An arginine on one strand of small ribosomal subunit protein uS9, from Treponema pallidum, sits among the polar side chains of a nanobody. That protein is our target and the nanobody our binder. Every structure and outcome here is a computer prediction, not a measurement.

Target: MKNLGIGTGRRKTAVARVCIRMGNGNVTVNRRDVGAYFPTAEQLRRVREPLFATANERRYDVIVNVYGGGLDGQAGACAHGIARALVRADASNQASLRAGGLLTRDSRMVERKKYGQRGARRRFQFSKR

Starting binder: DVQLVESGGGLVQPGGSLRLSCAYSGSKYSIDIVDWYRQAPGKERELVAGIARHRRTGADSTNYADSVKGRFTISRDSAKNTVYLQMNSLKPEDTAVYYCNAWEDLGDLDEEYWGQGTQVTVSS

Co-folded model of the target and the binder:
Amino acid sequence: MKNLGIGTGRRKTAVARVCIRMGNGNVTVNRRDVGAYFPTAEQLRRVREPLFATANERRYDVIVNVYGGGLDGQAGACAHGIARALVRADASNQASLRAGGLLTRDSRMVERKKYGQRGARRRFQFSKR
Amino acid sequence: DVQLVESGGGLVQPGGSLRLSCAYSGSKYSIDIVDWYRQAPGKERELVAGIARHRRTGADSTNYADSVKGRFTISRDSAKNTVYLQMNSLKPEDTAVYYCNAWEDLGDLDEEYWGQGTQVTVSS
């Protein structure tokens, strides 16, 4: 099992765990095809948006586990998690994802973590230089 | 770094129960997602159950494979940094090595950790 990128996505109360591997464009959510999992075209478009924005619709297989929330929130969490995983798989994806706002939805949560967690993040012997 | 210690595996008769524990330690950040996977001989590793914590409320949401719904229950004791998998009505098909998987959220990236696994054998 070889993951090229991983990412956690969040929207409302939904959480998505995303793994990206080399493949041919298959997207699964909770072991189902994304089209079988999400009933509406809007939800499907939402989930696929980060792949479209980076022209990666056929390059990767994407495996998602989602938890909590409703289907709309889950679609948003998937999109957010896929965007984060795409940046980890290939850093060149960052510019288009950021421009599309696909990474910035988590910025308030990152800011809150920055206050609470970055101040407590201690690799202190090396980072205090 | 993060370490995951599984326990609670063993030999049990069909219809019996076991409770697996996954204790996580050494994290500097939130461990929000903890999943149980299993791998039977000759088969691929598969998700059994997972639990994800909502950061603001602390409420947990769960996810189950269809094959275990109604029989298995995943839960978390955050005070003990431990996730449990209660397995009831066990069947021979549940025989596998069960692995704990956890994701640590470092802010702008995620780290993944695996336990060494605990054997569950359901046999007469």

Numbering runs sequentially along each chain, without an antibody scheme. The arginine is target Arg17, which forms salt bridges with binder Asp35 and Glu112 and hydrogen bonds with binder Tyr37 and Asn101. Mutations are always in the binder, and the starting design is our first lead.

Problem. Take arginine in place of Tyr29, alanine in place of Arg55 and glutamate in place of Asp108. Tyr29 has no steady contact, Arg55 lies against target Arg10 and near Lys113, and Asp108 pairs with target Arg118. What affinity change is expected?

Solution. None to speak of. Arg29 stays free, Ala55 grazes target Arg10, and Glu108 loses the bridge, only brushing target Arg84, which binder Asp105 now engages. Gains and losses may cancel. The lead stays.

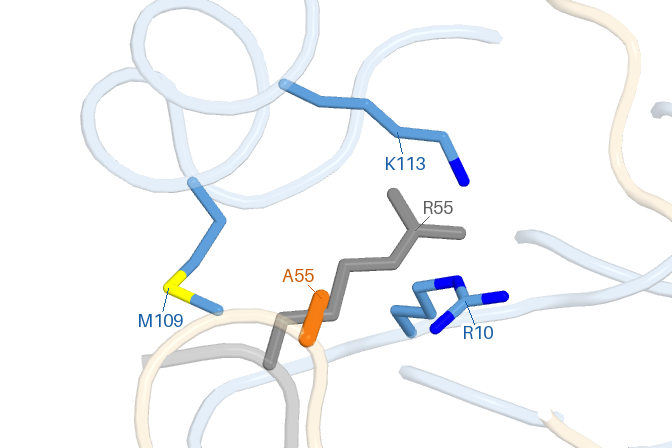
Alanine in place of Arg55 near target Arg10, Met109 and Lys113, with the old side chain gray, the new orange and the target blue. Throughout, dashed lines are the polar contacts of just the one model drawn; the description keeps to bonds found in a majority of the models.

Problem. Try phenylalanine in place of the uninvolved Tyr29 and threonine in place of Arg53, whose backbone hydrogen-bonds to target Arg10. Is affinity expected to increase?

Solution. No; essentially no change is expected, and the lead stays. Neither new residue holds a contact, while binder Asp105 again bridges to target Arg84. The lost bond seems dispensable or compensated.

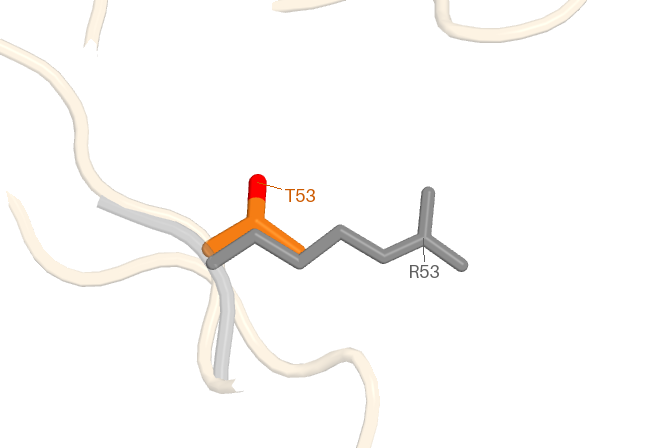
Threonine in place of Arg53, with no target residue close enough to draw.

Problem. Consider isoleucine in place of Lys28, aspartate in place of Trp103 and arginine in place of Leu106. Only Trp103 has steady contacts, covering target Ile6, Gly7, Arg17 and Cys19. How does this variant stack up against the current lead?

Solution. Far behind in predicted binding, with no reliable docking. Putting a small charged group on a largely nonpolar patch is a plausible cause, though not an isolated one.

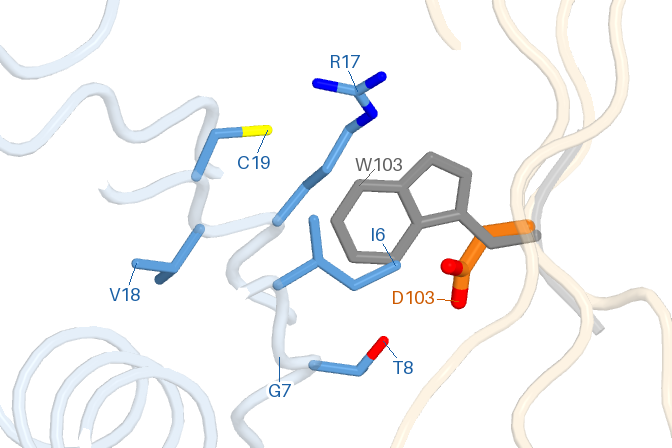
Aspartate in place of Trp103, overlaid on the earlier pose near target Ile6, Gly7, Arg17 and Cys19.

Problem. Now put phenylalanine in place of Asp35, which binds target Arg17 and Tyr67, and methionine in place of Ala52, which rests on target Val15 and Tyr67. What affinity change is expected?

Solution. A large decrease, and no dependable pose. Phenylalanine cannot make a salt bridge, and both larger side chains may crowd target Tyr67.

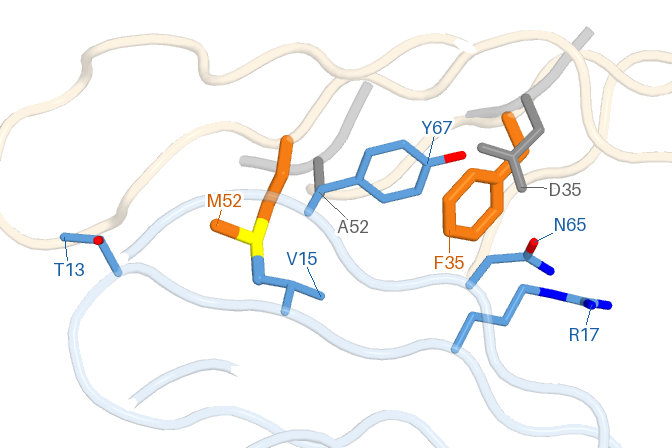
Methionine in place of Ala52 and phenylalanine in place of Asp35, near target Val15, Arg17 and Tyr67.

Problem. In CDR2, His54 leans on target Thr13. Is glutamine in place of His54 expected to increase affinity?

Solution. Yes, an increase is expected, and this becomes the current lead. Gln54 leans on the same threonine, so the contacts do not explain the gain. A flexible amide may simply fit this target loop better.

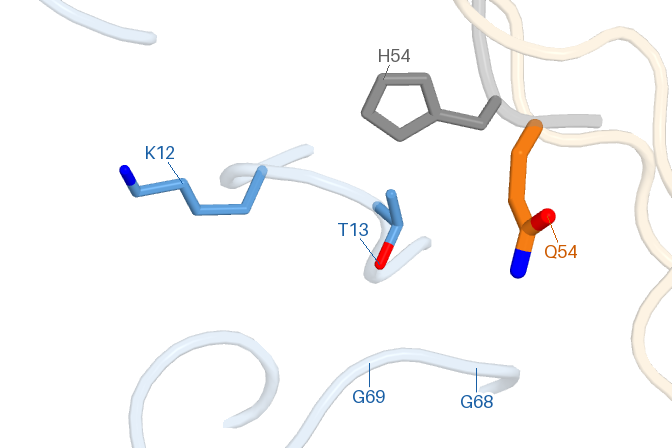
Glutamine in place of His54, near target Lys12, Thr13, Gly68 and Gly69.

Problem. Take tryptophan in place of Arg56, tyrosine in place of Gly107 and aspartate in place of Leu109. Arg56 is now free, the Gly107 backbone bonds to target Arg84, and Leu109 grazes target Arg84 and Arg88. How does the variant compare?

Solution. It is predicted to fall far behind. Asp109 gains a salt bridge with target Arg88, but Tyr107 loses the backbone bond, Trp56 finds no partner, and binder Tyr37 stops packing on target Arg17. The CDR3 loop may need glycine's flexibility.

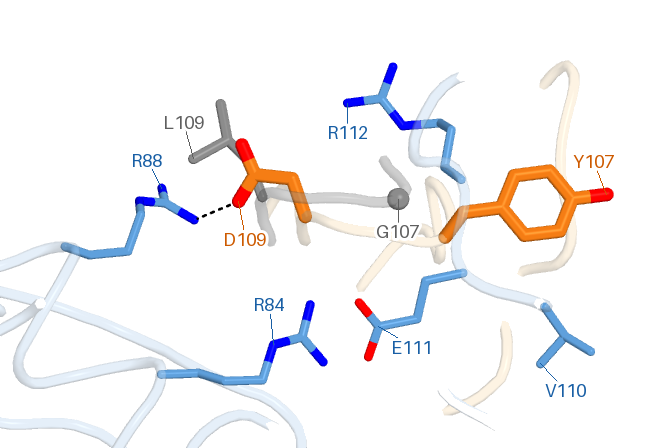
Tyrosine in place of Gly107 and aspartate in place of Leu109, near target Arg84, Arg88 and Val110.

Problem. Try arginine in place of Leu106, tyrosine in place of Leu109 and lysine in place of Glu111. Leu106 is free, Leu109 skims target Arg84 and Arg88, and Glu111 pairs with that Arg88. What affinity change is expected?

Solution. An increase, and all three mutations carry forward. Tyr109 packs on target Arg88, while Arg106 and Lys111 make no steady contact. A ring against arginine may outweigh losing both the salt bridge and the backbone bond from binder Asp110 to that arginine, though no mutation is tested alone.

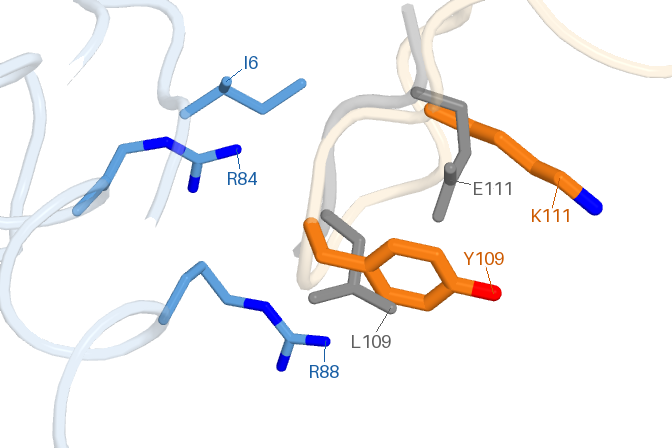
Tyrosine in place of Leu109 and lysine in place of Glu111, near target Ile6, Arg84 and Arg88.

Problem. Next come glycine in place of Arg55, which presses on target Arg10, and leucine in place of Trp103, which spans target Ile6, Gly7 and Arg17 through Cys19. Is affinity expected to increase?

Solution. Yes, an increase is expected, and both join the lead. Leu103 keeps target Ile6 and Arg17, and Gly55 touches nothing steadily. Binder Asp105 now pairs with target Arg10, and binder Gln54 shifts from target Thr13 onto Arg10 and Val15. Relief of charge repulsion could contribute, but the first round removed Arg55 without net benefit.

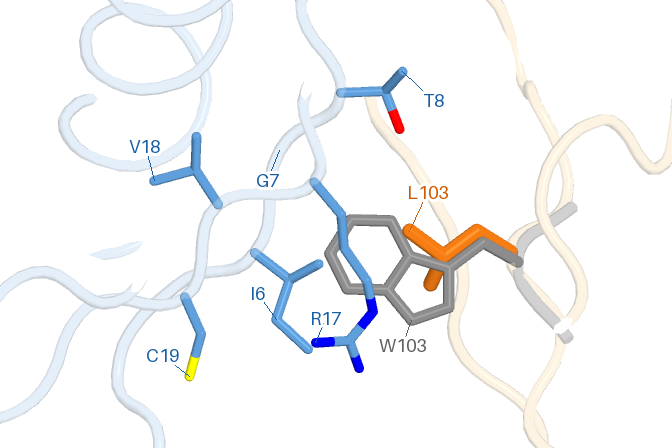
Leucine in place of Trp103, near target Ile6, Gly7, Arg17 and Cys19.

Problem. Consider leucine in place of Ala52, tyrosine in place of Asp105 and tryptophan in place of Tyr109. The old residues meet target Val15 and Tyr67, Arg10, and Arg88, respectively. How does the variant stack up?

Solution. Far behind the current lead in predicted binding. Leu52 keeps only target Tyr67, Tyr105 packs on target Arg10 without a salt bridge, and Trp109 merely skims target Arg84 and Arg88. Binder Ile33 and Gln54 also lose contacts, suggesting that added bulk shifts the binder.

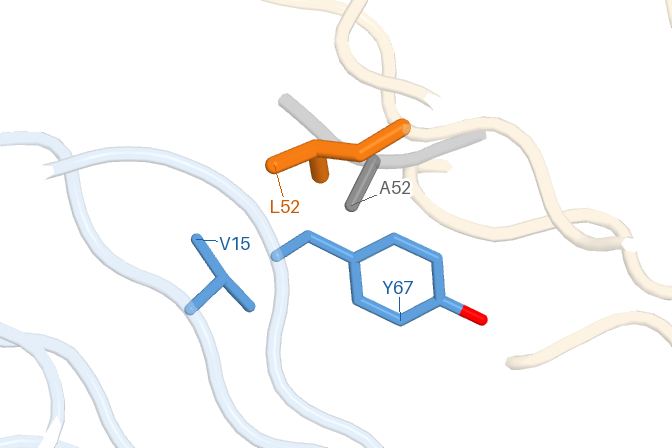
Leucine in place of Ala52, beside target Val15 and Tyr67.

Problem. Take methionine in place of Ala52, on target Val15 and Tyr67, and aspartate in place of Tyr109, on target Arg88. What affinity change is expected?

Solution. A large decrease. Met52 keeps both neighbours, but Asp109 only brushes target Arg84, and binder Ile33 and Asp35 lose their hold on target Arg17. Methionine may wedge the surfaces apart, and the missing ring may also matter.

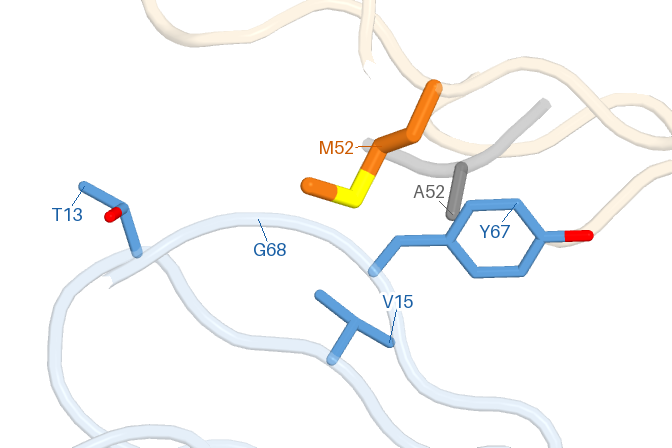
Methionine in place of Ala52, near target Thr13, Val15 and Tyr67.

Problem. Try arginine in place of Leu103, phenylalanine in place of Tyr109 and serine in place of Asp110. Leu103 covers target Ile6 and Arg17, and Tyr109 target Arg88. Asp110 packs on target Gly7, hydrogen-bonds to Thr8 and bridges to Arg84. Is affinity expected to increase?

Solution. No; a large decrease is expected, without a trustworthy pose. Arg103 would probably repel target Arg17, and serine lacks aspartate's charge.

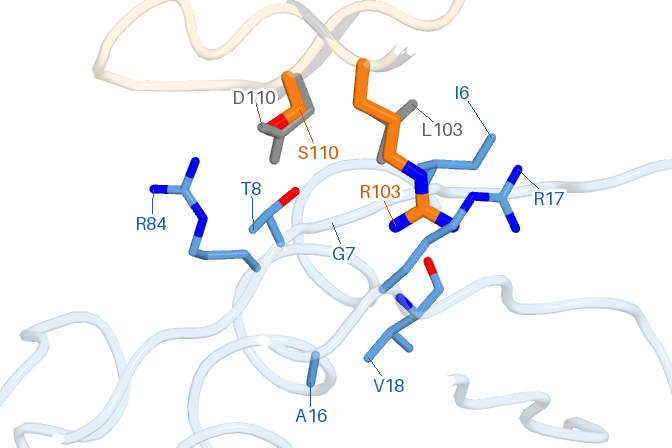
Serine in place of Asp110 and arginine in place of Leu103, overlaid on the earlier pose near target Ile6, Thr8, Arg17 and Arg84.

Problem. Put tyrosine in place of Ala52, on target Val15 and Tyr67, and glutamate in place of Asp105, paired with target Arg10. How does the variant compare?

Solution. It is predicted to trail far behind. Both positions keep their partners, yet binder Ile33 leaves target Arg17, and binder Gln54 leaves target Arg10 and the Lys12 backbone. Every enlargement of Ala52 has fared badly, which suggests crowding, though each came with other mutations.

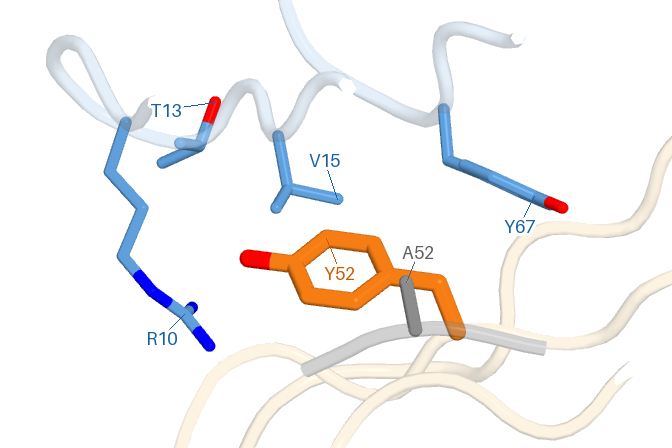
Tyrosine in place of Ala52, near target Arg10, Val15 and Tyr67.

Problem. Consider leucine in place of Asn101, phenylalanine in place of Gly107 and asparagine in place of Asp108. Asn101 bonds to target Arg17, the Gly107 backbone bonds to target Arg84, and Asp108 grazes that same residue. What affinity change is expected?

Solution. A large decrease, with no convincing pose. Leucine's side chain cannot hydrogen-bond, and a ring at 107 may again distort the loop.

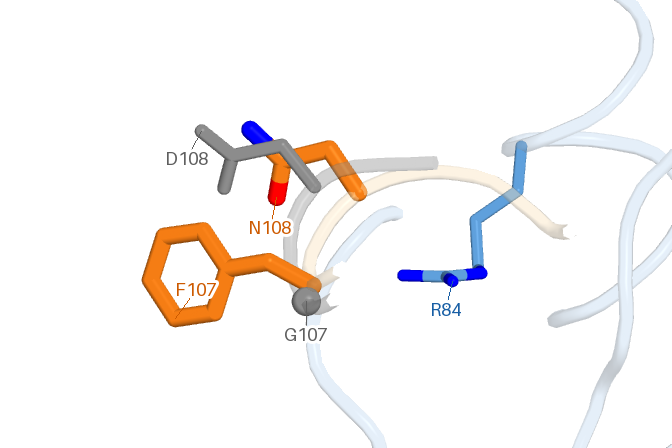
Phenylalanine in place of Gly107 and asparagine in place of Asp108, overlaid on the earlier pose near target Arg84.

Problem. Take phenylalanine in place of Leu103, serine in place of Tyr109 and glutamine in place of Glu112. Leu103 and Glu112 both meet target Ile6 and Arg17, while Tyr109 lies on target Arg88. Is affinity expected to increase?

Solution. No; a large decrease is expected. Phe103 keeps both partners, but Ser109 scarcely reaches target Arg88, and Gln112 trades the salt bridge for a hydrogen bond. Binder Gln54 also slips back toward target Thr13. Weakening two arginine contacts together probably costs dearly.

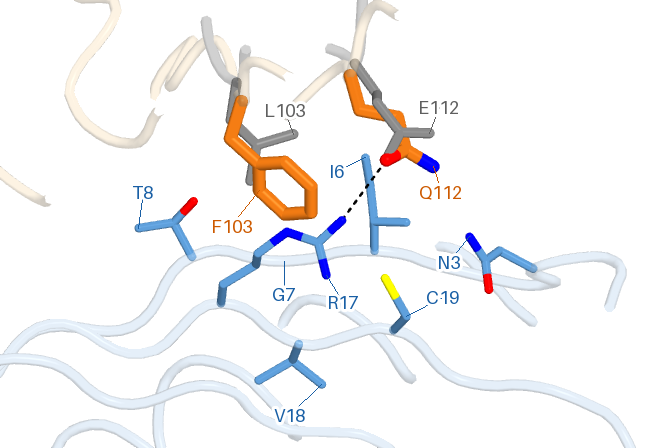
Phenylalanine in place of Leu103 and glutamine in place of Glu112, near target Ile6 and Arg17.

Problem. Try phenylalanine in place of both Leu103 and Tyr109, with glycine in place of Asp110. The old residues meet target Ile6 and Arg17; Arg88; and Gly7, Thr8 and Arg84, respectively. How does the variant stack up?

Solution. Far behind the current lead in predicted binding. Phe103 adds target Gly7, but Phe109 only grazes target Arg88 and Gly110 target Ile6. Losing aspartate's polar network is a likely cause, although binder Gln54 also shifts, as it did previously with Phe103.

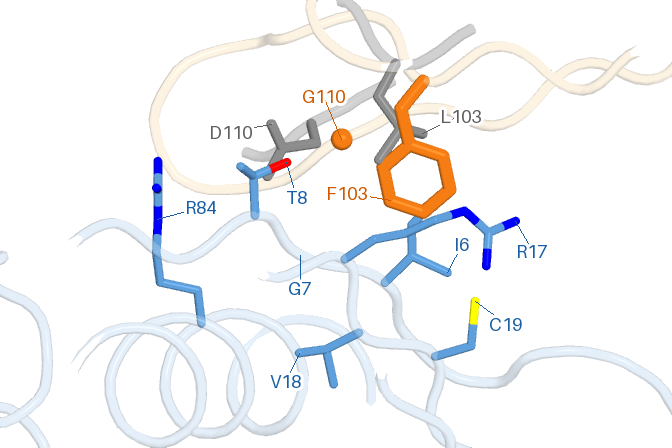
Phenylalanine in place of Leu103 and glycine in place of Asp110, near target Ile6, Thr8, Arg17 and Arg84.

The best design comes from the eighth round and carries Gln54, Gly55, Leu103, Arg106, Tyr109 and Lys111. It has a confidently modelled interface and is predicted to bind far better than the start.

Final binder: DVQLVESGGGLVQPGGSLRLSCAYSGSKYSIDIVDWYRQAPGKERELVAGIARQGRTGADSTNYADSVKGRFTISRDSAKNTVYLQMNSLKPEDTAVYYCNALEDRGDYDKEYWGQGTQVTVSS

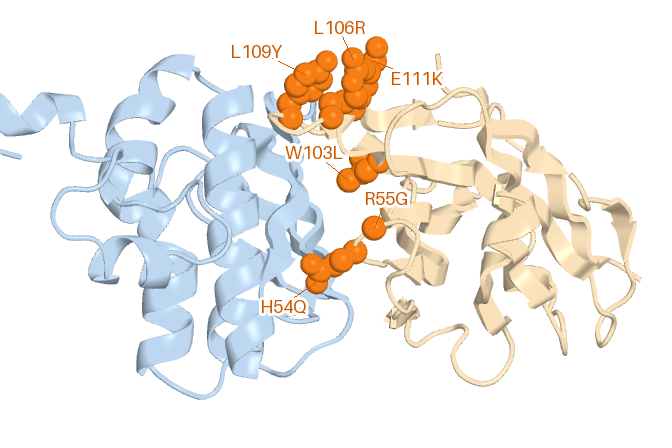
The final complex, with the target pale blue, the binder pale orange and the changed side chains as orange spheres.

So what does this target want? The predictions favor acids facing its arginines: binder Asp35 and Glu112 at target Arg17, backed by hydrogen bonds from Tyr37 and Asn101; binder Asp32 and Asp105 at target Arg10; and binder Asp110 between target Thr8 and Arg84. They favor glutamine at binder position 54, which ends up bonding to target Arg105 and the backbone of Lys12 and Ala14. Packing comes from binder Ile33 and Ala52 on target Val15 and Tyr67, binder Leu103 on target Ile6, and binder Tyr109 on target Arg88.

With the caution that most mutations were tested in groups, the predictions argue against bulk at binder positions 52 and 107, charge at 103, replacing Tyr109, and removing the acids at 35, 110 and 112.